A tryptophan on a helix, with a phenylalanine one turn away, marks this site on subunit E of NADH-quinone oxidoreductase from Hyphomicrobiales. The binder was a nanobody, numbered here sequentially along its chain. Structures and outcomes alike came from computation, so every effect on binding is a plausible guess and none was measured.

The target sequence: MAHPDAVGADDLKQIKGIGPLNERKLNALGIYHFRQIAAWTQDEARWIGAFLGFRGRVEREDWIGQARARSPSVPPDEMA

The starting nanobody: EVQLVESGGGLVQAGGSLRLSCVASGITISRQLMAWYRQPPGNERDWVATILLSRIYYADSVKGRFTVSRDNAKNTLYLQMNSLEPEDTATYYCWDLRLDIWGQGTLVTVSS

Co-folded model of the target and the binder:
Amino acid sequence: MAHPDAVGADDLKQIKGIGPLNERKLNALGIYHFRQIAAWTQDEARWIGAFLGFRGRVEREDWIGQARARSPSVPPDEMA
Amino acid sequence: EVQLVESGGGLVQAGGSLRLSCVASGITISRQLMAWYRQPPGNERDWVATILLSRIYYADSVKGRFTVSRDNAKNTLYLQMNSLEPEDTATYYCWDLRLDIWGQGTLVTVSS
């Protein structure tokens, strides 16, 4: 199932660099949650960035780190 | 011109297996972000699986039963479908996200 069941998909646009068009492209691939992006390798992040037309941006803006920070099972006091 | 052509569909009994192929021409699929979708009769297309380099995402409904692979030498994306159920009956499509190109589809019918 590409859609979340009980809790809505995460608002991926909260990641700097993801707009509505790129969110739709990610959703079409089954990517709906910050934890999915948080799990990317650097090579996967680079490929996605290039594919979306943002060469280098995913890495430069650290989408993986941004997604990890928004995976809310982490208490507010461990950003490190 | 770029084309995607699916094949390997057919009639199979429940519990059976099929392997679908998506042969690409005009592009090299080793660098493409691609997906499998299916459209059950009278319904909308549902996402099945996505391949990103070596990472593969599966819909919950097929996880553990379906496997995606890519043969770069043959420029072909595969979908191995095991433990098929009547609910898997659909026309299966491969899709290239960057080019927004779909194949013509291949029909899979699972009978009980």

The target's W47 and F51 formed a hydrophobic patch with L29 and I48, flanked by the acidic E44 and by loops carrying I31 and W40. The nanobody met this surface with all three CDRs and some framework. Each trial altered the running best, initially the starting design.

Trial 1 made R55K/L97R, and the predicted effect was negative. In CDR2, R55 had formed a salt bridge with the target's E44 and a hydrogen bond to its A39 backbone, while L97 in CDR3 had rested on L29 and F51. The variant could not be placed reliably. Charge against that greasy pair may have been costly, but the two substitutions were not separated.

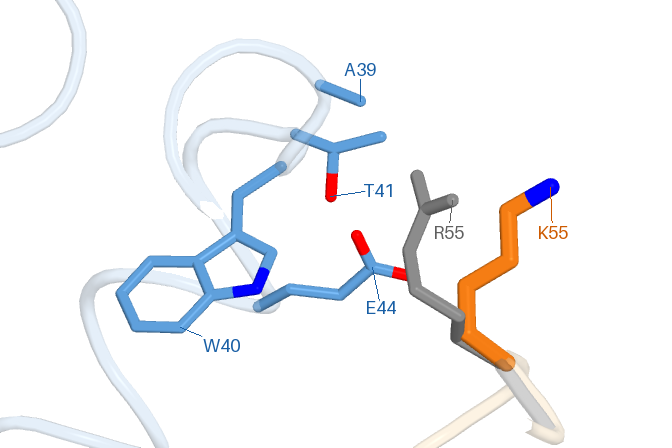
R55K near target A39 and E44, with the old side chain gray, the new one orange and target residues blue. In every panel, a dashed line is a polar contact in that particular model; the discussion ignores those that don't recur across predictions.

Trial 2, L33N in CDR1, also had a negative predicted effect. Leucine had covered the target's L29 and F51, and with asparagine the binding mode became uncertain. An amide probably made a poor partner for those nonpolar side chains.

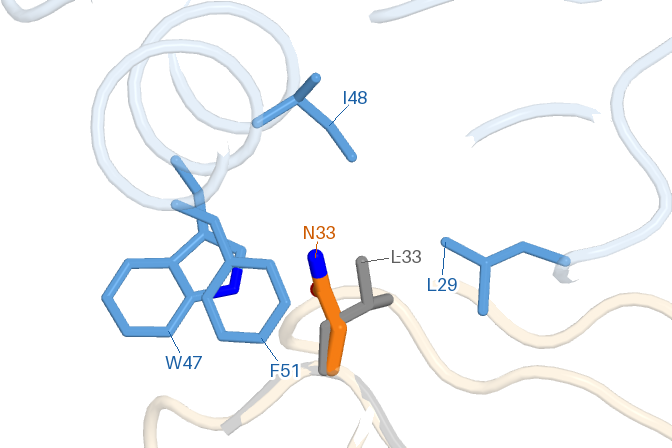
L33N beside target L29 and F51.

For T50L in trial 3, the predicted effect was negative. This CDR2 threonine had both leaned on the target's L29 and hydrogen-bonded to its backbone. Leucine is larger and has no hydroxyl, which may explain why no dependable complex emerged.

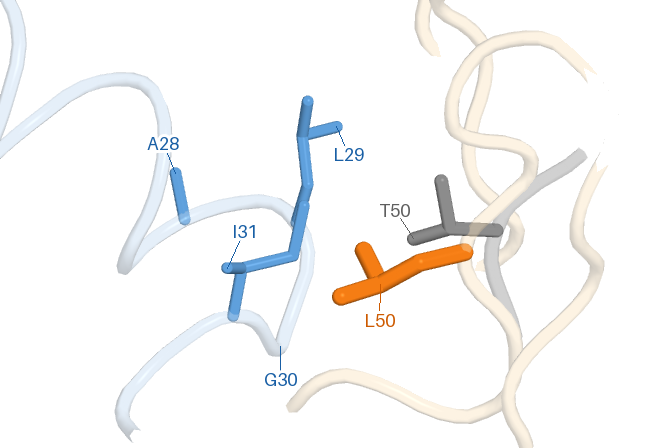
T50L near target L29 and G30.

Trial 4 introduced Y57G in CDR2, with a negative predicted effect. The tyrosine had lain against the target's I31 and hydrogen-bonded to W40. Glycine can do neither with a side chain, and the nanobody's placement became doubtful.

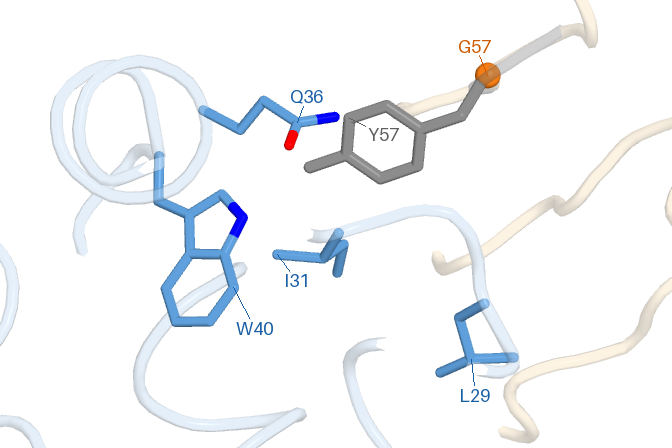
Y57G with target I31 and W40.

Trial 5 brought Q32V in CDR1, and the predicted effect was positive. Glutamine had only grazed the target's W47 and F51, whereas valine settled against W47, plausibly because a compact nonpolar group suits the indole ring. The binder's R98 also gained contact with that tryptophan as R31 lost it. Q32V entered the running best.

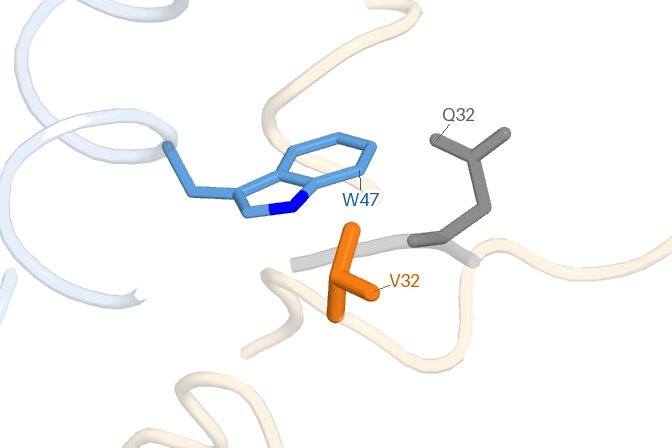
Q32V against target W47.

With R55F in trial 6, the predicted effect was strongly negative. Phenylalanine can reproduce neither arginine's salt bridge to the target's E44 nor its hydrogen bond to A39. No convincing arrangement remained, suggesting that these polar links mattered.

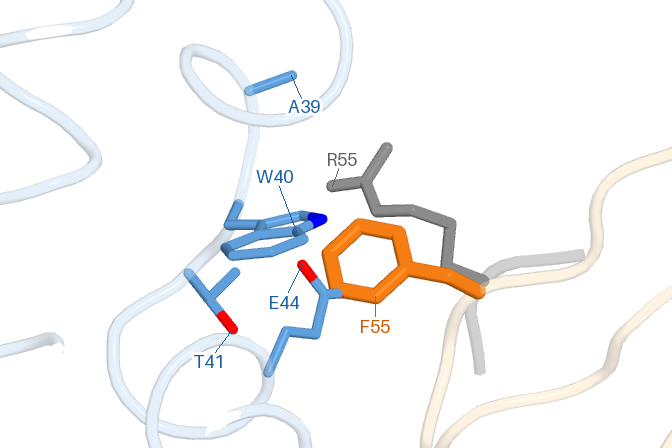
R55F near target A39 and E44.

Trial 7 combined L52F/R55E in CDR2, for a large negative predicted effect. L52 had nestled against the target's E44 and I48, and the variant had no trustworthy placement. An acid facing E44 could repel it and a ring at 52 could crowd it, though their shares are unknown.

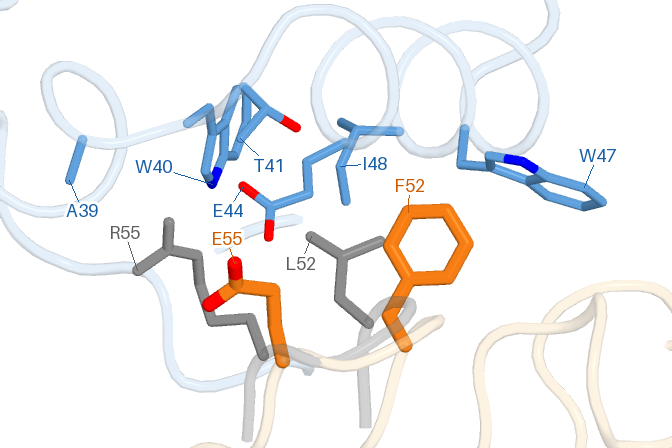
L52F/R55E among target A39, E44 and I48.

L52Y alone, in trial 8, had a strongly negative predicted effect. Leucine's fit against the target's E44 and I48 gave way to an unresolved binding mode. The space was probably too tight for an aromatic ring.

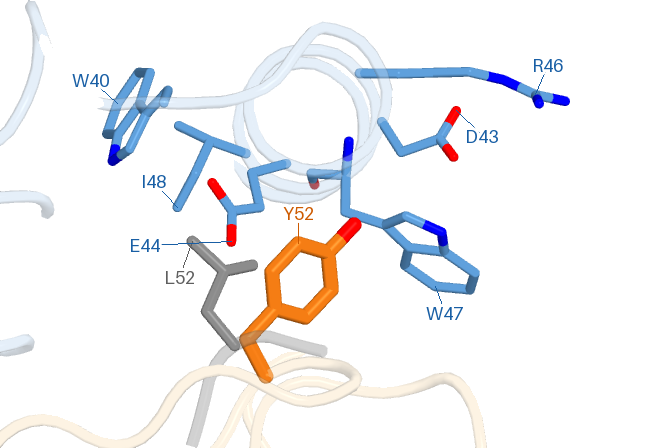
L52Y near target E44, W47 and I48.

In trial 9, Y57Q/L97Y, the predicted effect was sharply negative. Y57 had by then been touching the target's Q36 as well as I31 and W40, and L97 had covered L29 and F51. Both sets of contacts were disturbed at once, so the uncertain complex could not be blamed on either substitution alone.

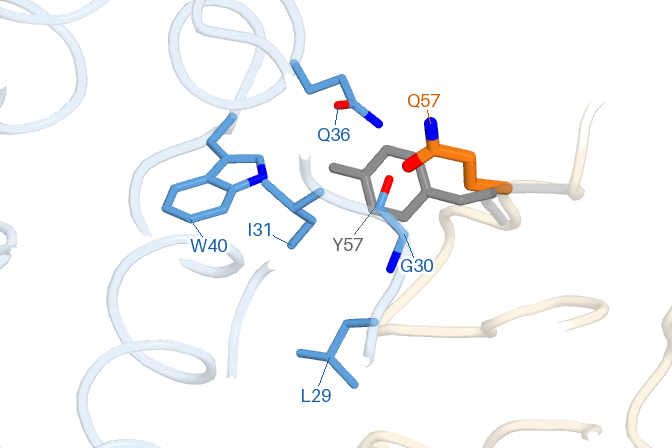
Y57Q with target I31, Q36 and W40.

Trial 10 tested L97N, whose predicted effect was negative. The nanobody shifted to another orientation, where residue 97 made a backbone hydrogen bond to the target's R46 instead of covering L29 and F51. That bond apparently did not repay the lost hydrophobic contact.

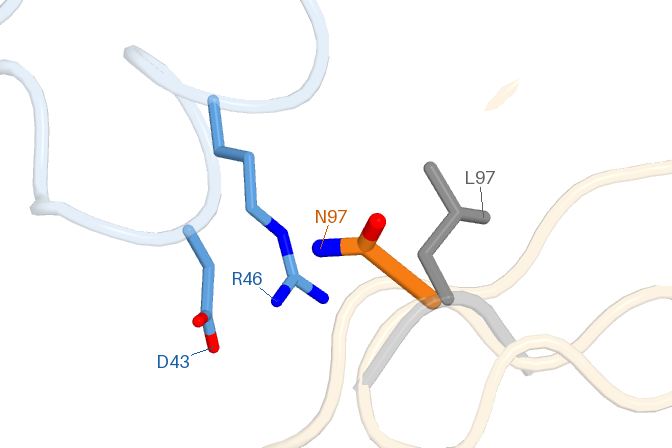
L97N near target D43 and R46.

Y57K followed in trial 11, with a strongly negative predicted effect. A flexible, charged chain replaced the ring that had met the target's I31, Q36 and W40, and no reliable placement was found. Lysine can donate hydrogen bonds, but presumably could not supply the flat packing surface.

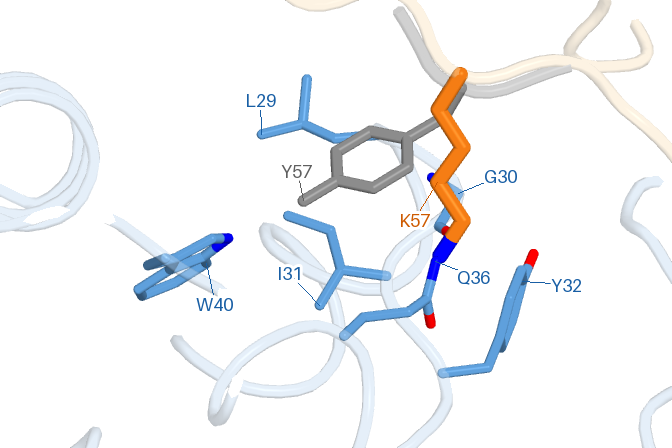
Y57K beside target I31, Q36 and W40.

Trial 12 made L97P, and the predicted effect was strongly positive. Proline kept leucine's partners, the target's L29 and F51, and the binder's W95 regained a contact with A28 that had lapsed since the start. These contacts hardly explain so large a gain, though proline may have stiffened CDR3 while staying nonpolar. L97P joined Q32V in the running best.

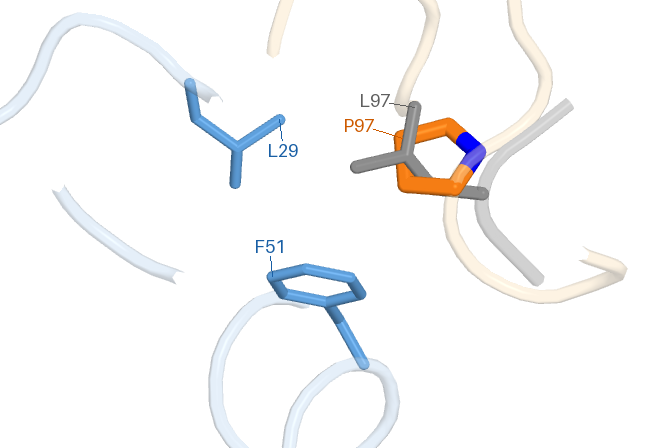
L97P against target L29 and F51.

For L53R in trial 13, the predicted effect was strongly negative. This CDR2 leucine had lain across the target's D43, E44 and W47. Despite the two acids, arginine yielded no credible complex, perhaps because its long side chain could not be accommodated.

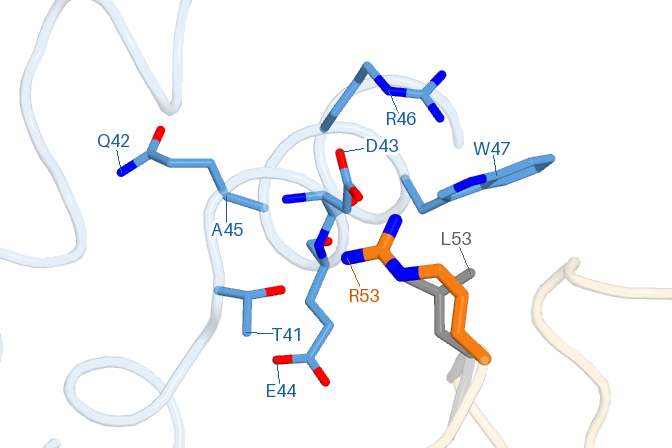
L53R near target D43, E44 and W47.

Trial 14, T50R, produced a large negative predicted effect. Threonine's close fit and hydrogen bond at the target's L29 were replaced by an uncertain arrangement. Together with T50L, this suggested little room for a larger residue, greasy or charged.

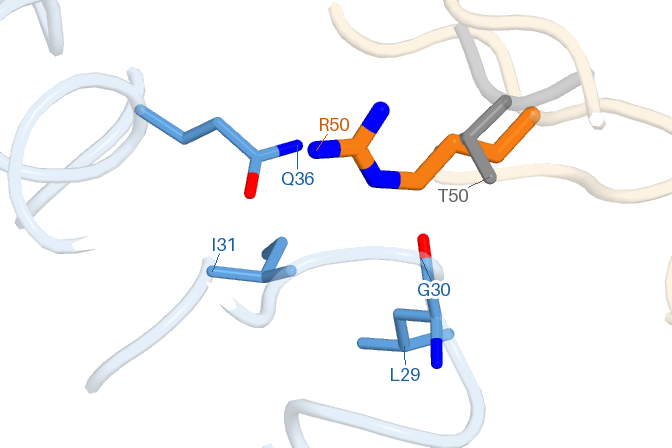
T50R near target L29, G30 and I31.

With P97S in trial 15, the predicted effect was heavily negative. Proline had sat on the target's L29 and F51, but serine held no lasting contact and the nanobody bound differently in the prediction. As with asparagine, a polar group seemed unable to hold this patch.

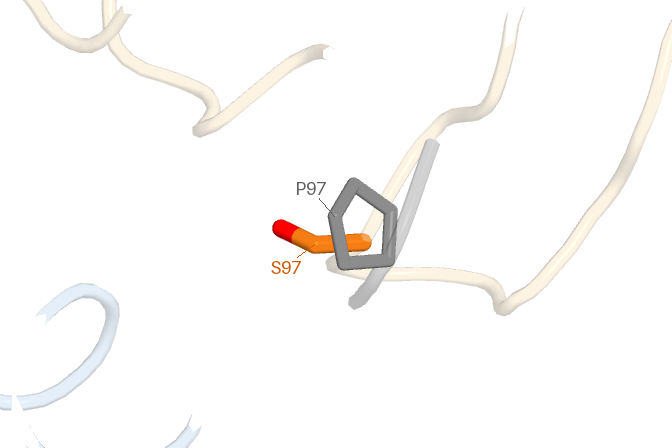
P97S, with no target residue close enough to be drawn.

Trial 16 tried Y57N, and the predicted effect was negative. Asparagine merely brushed the target's Q36, giving up tyrosine's contact with I31 and its hydrogen bond to W40. The binder's L52 picked up the target's W47, evidently too little to compensate.

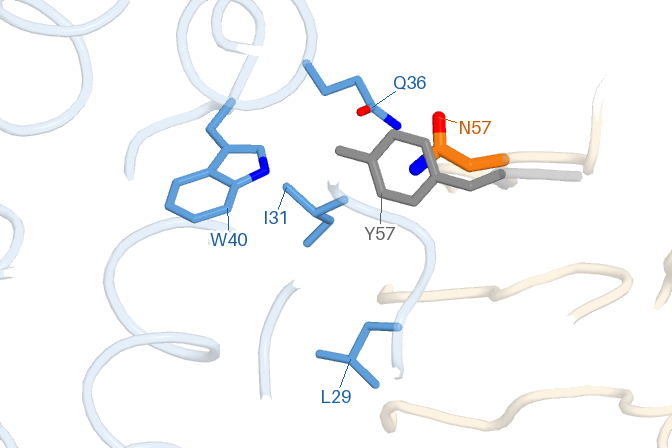
Y57N with target I31, Q36 and W40.

L52K, in trial 17, carried a strongly negative predicted effect. Leucine had pressed against the target's E44 and I48, and lysine left the complex ill defined. Burying a charge beside I48 may have cost more than the nearby acid could return.

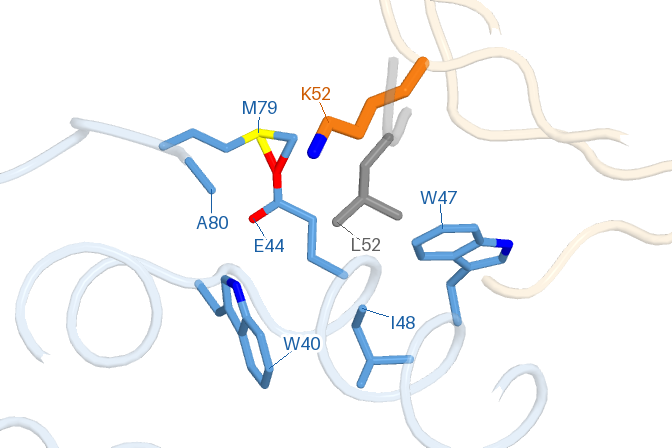
L52K among target W40, E44, W47 and I48.

Trial 18 paired L53G/R55K, and the predicted effect was positive. Glycine only skimmed the target's E44 and W47, giving up leucine's packing there and on D43. Lysine no longer packed against E44 but kept the salt bridge to it and the hydrogen bond to A39. The binder's S54 gained hydrogen bonds to E44, including one through the backbone, and L52 reached W40. Glycine may have let CDR2 settle closer, although neither substitution was tested alone. Both were kept, and lysine's fit here made L97R the likelier problem in trial 1.

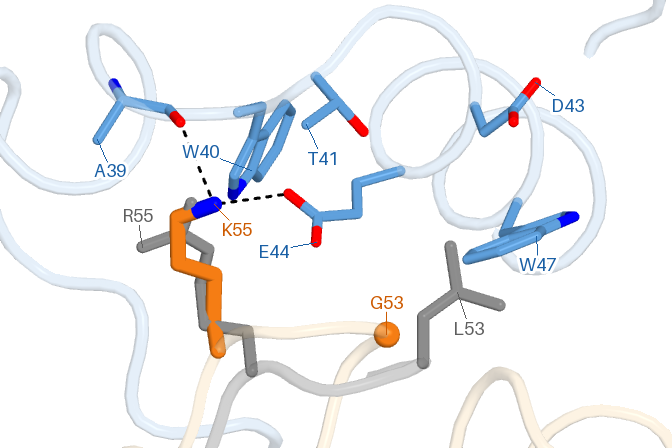
L53G/R55K near target A39, E44 and W47.

The best design overall carried Q32V/L53G/R55K/L97P. It was predicted to bind far better than the start, with a confidently modelled interface.

Its sequence: EVQLVESGGGLVQAGGSLRLSCVASGITISRVLMAWYRQPPGNERDWVATILGSKIYYADSVKGRFTVSRDNAKNTLYLQMNSLEPEDTATYYCWDPRLDIWGQGTLVTVSS

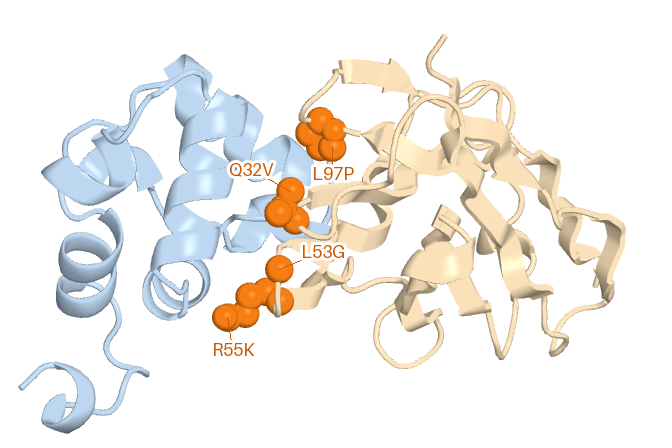
The whole final complex, with the target pale blue, the binder pale orange and side chains differing from the start as orange spheres.

On this target, the predictions favored nonpolar cover for L29 and F51, supplied by the binder's L33 and P97 alongside W95, and a valine at 32 against the target's W47. In CDR2 they favored a small threonine at 50 bonding to the L29 backbone, leucine at 52 against I48, and tyrosine at 57 spanning I31, Q36 and W40. The target's E44 was best served by a positive side chain at 55 that also reached the A39 backbone, with S54 adding hydrogen bonds when G53 and K55 came together. The framework's Y37 and W47 met the target's A28 to G30 stretch but were never varied.

The predictions disfavored polar residues at 33 and 97, larger ones at 50, aromatic or charged ones at 52, arginine at 53, loss of the positive charge at 55, and every tested replacement of the tyrosine at 57.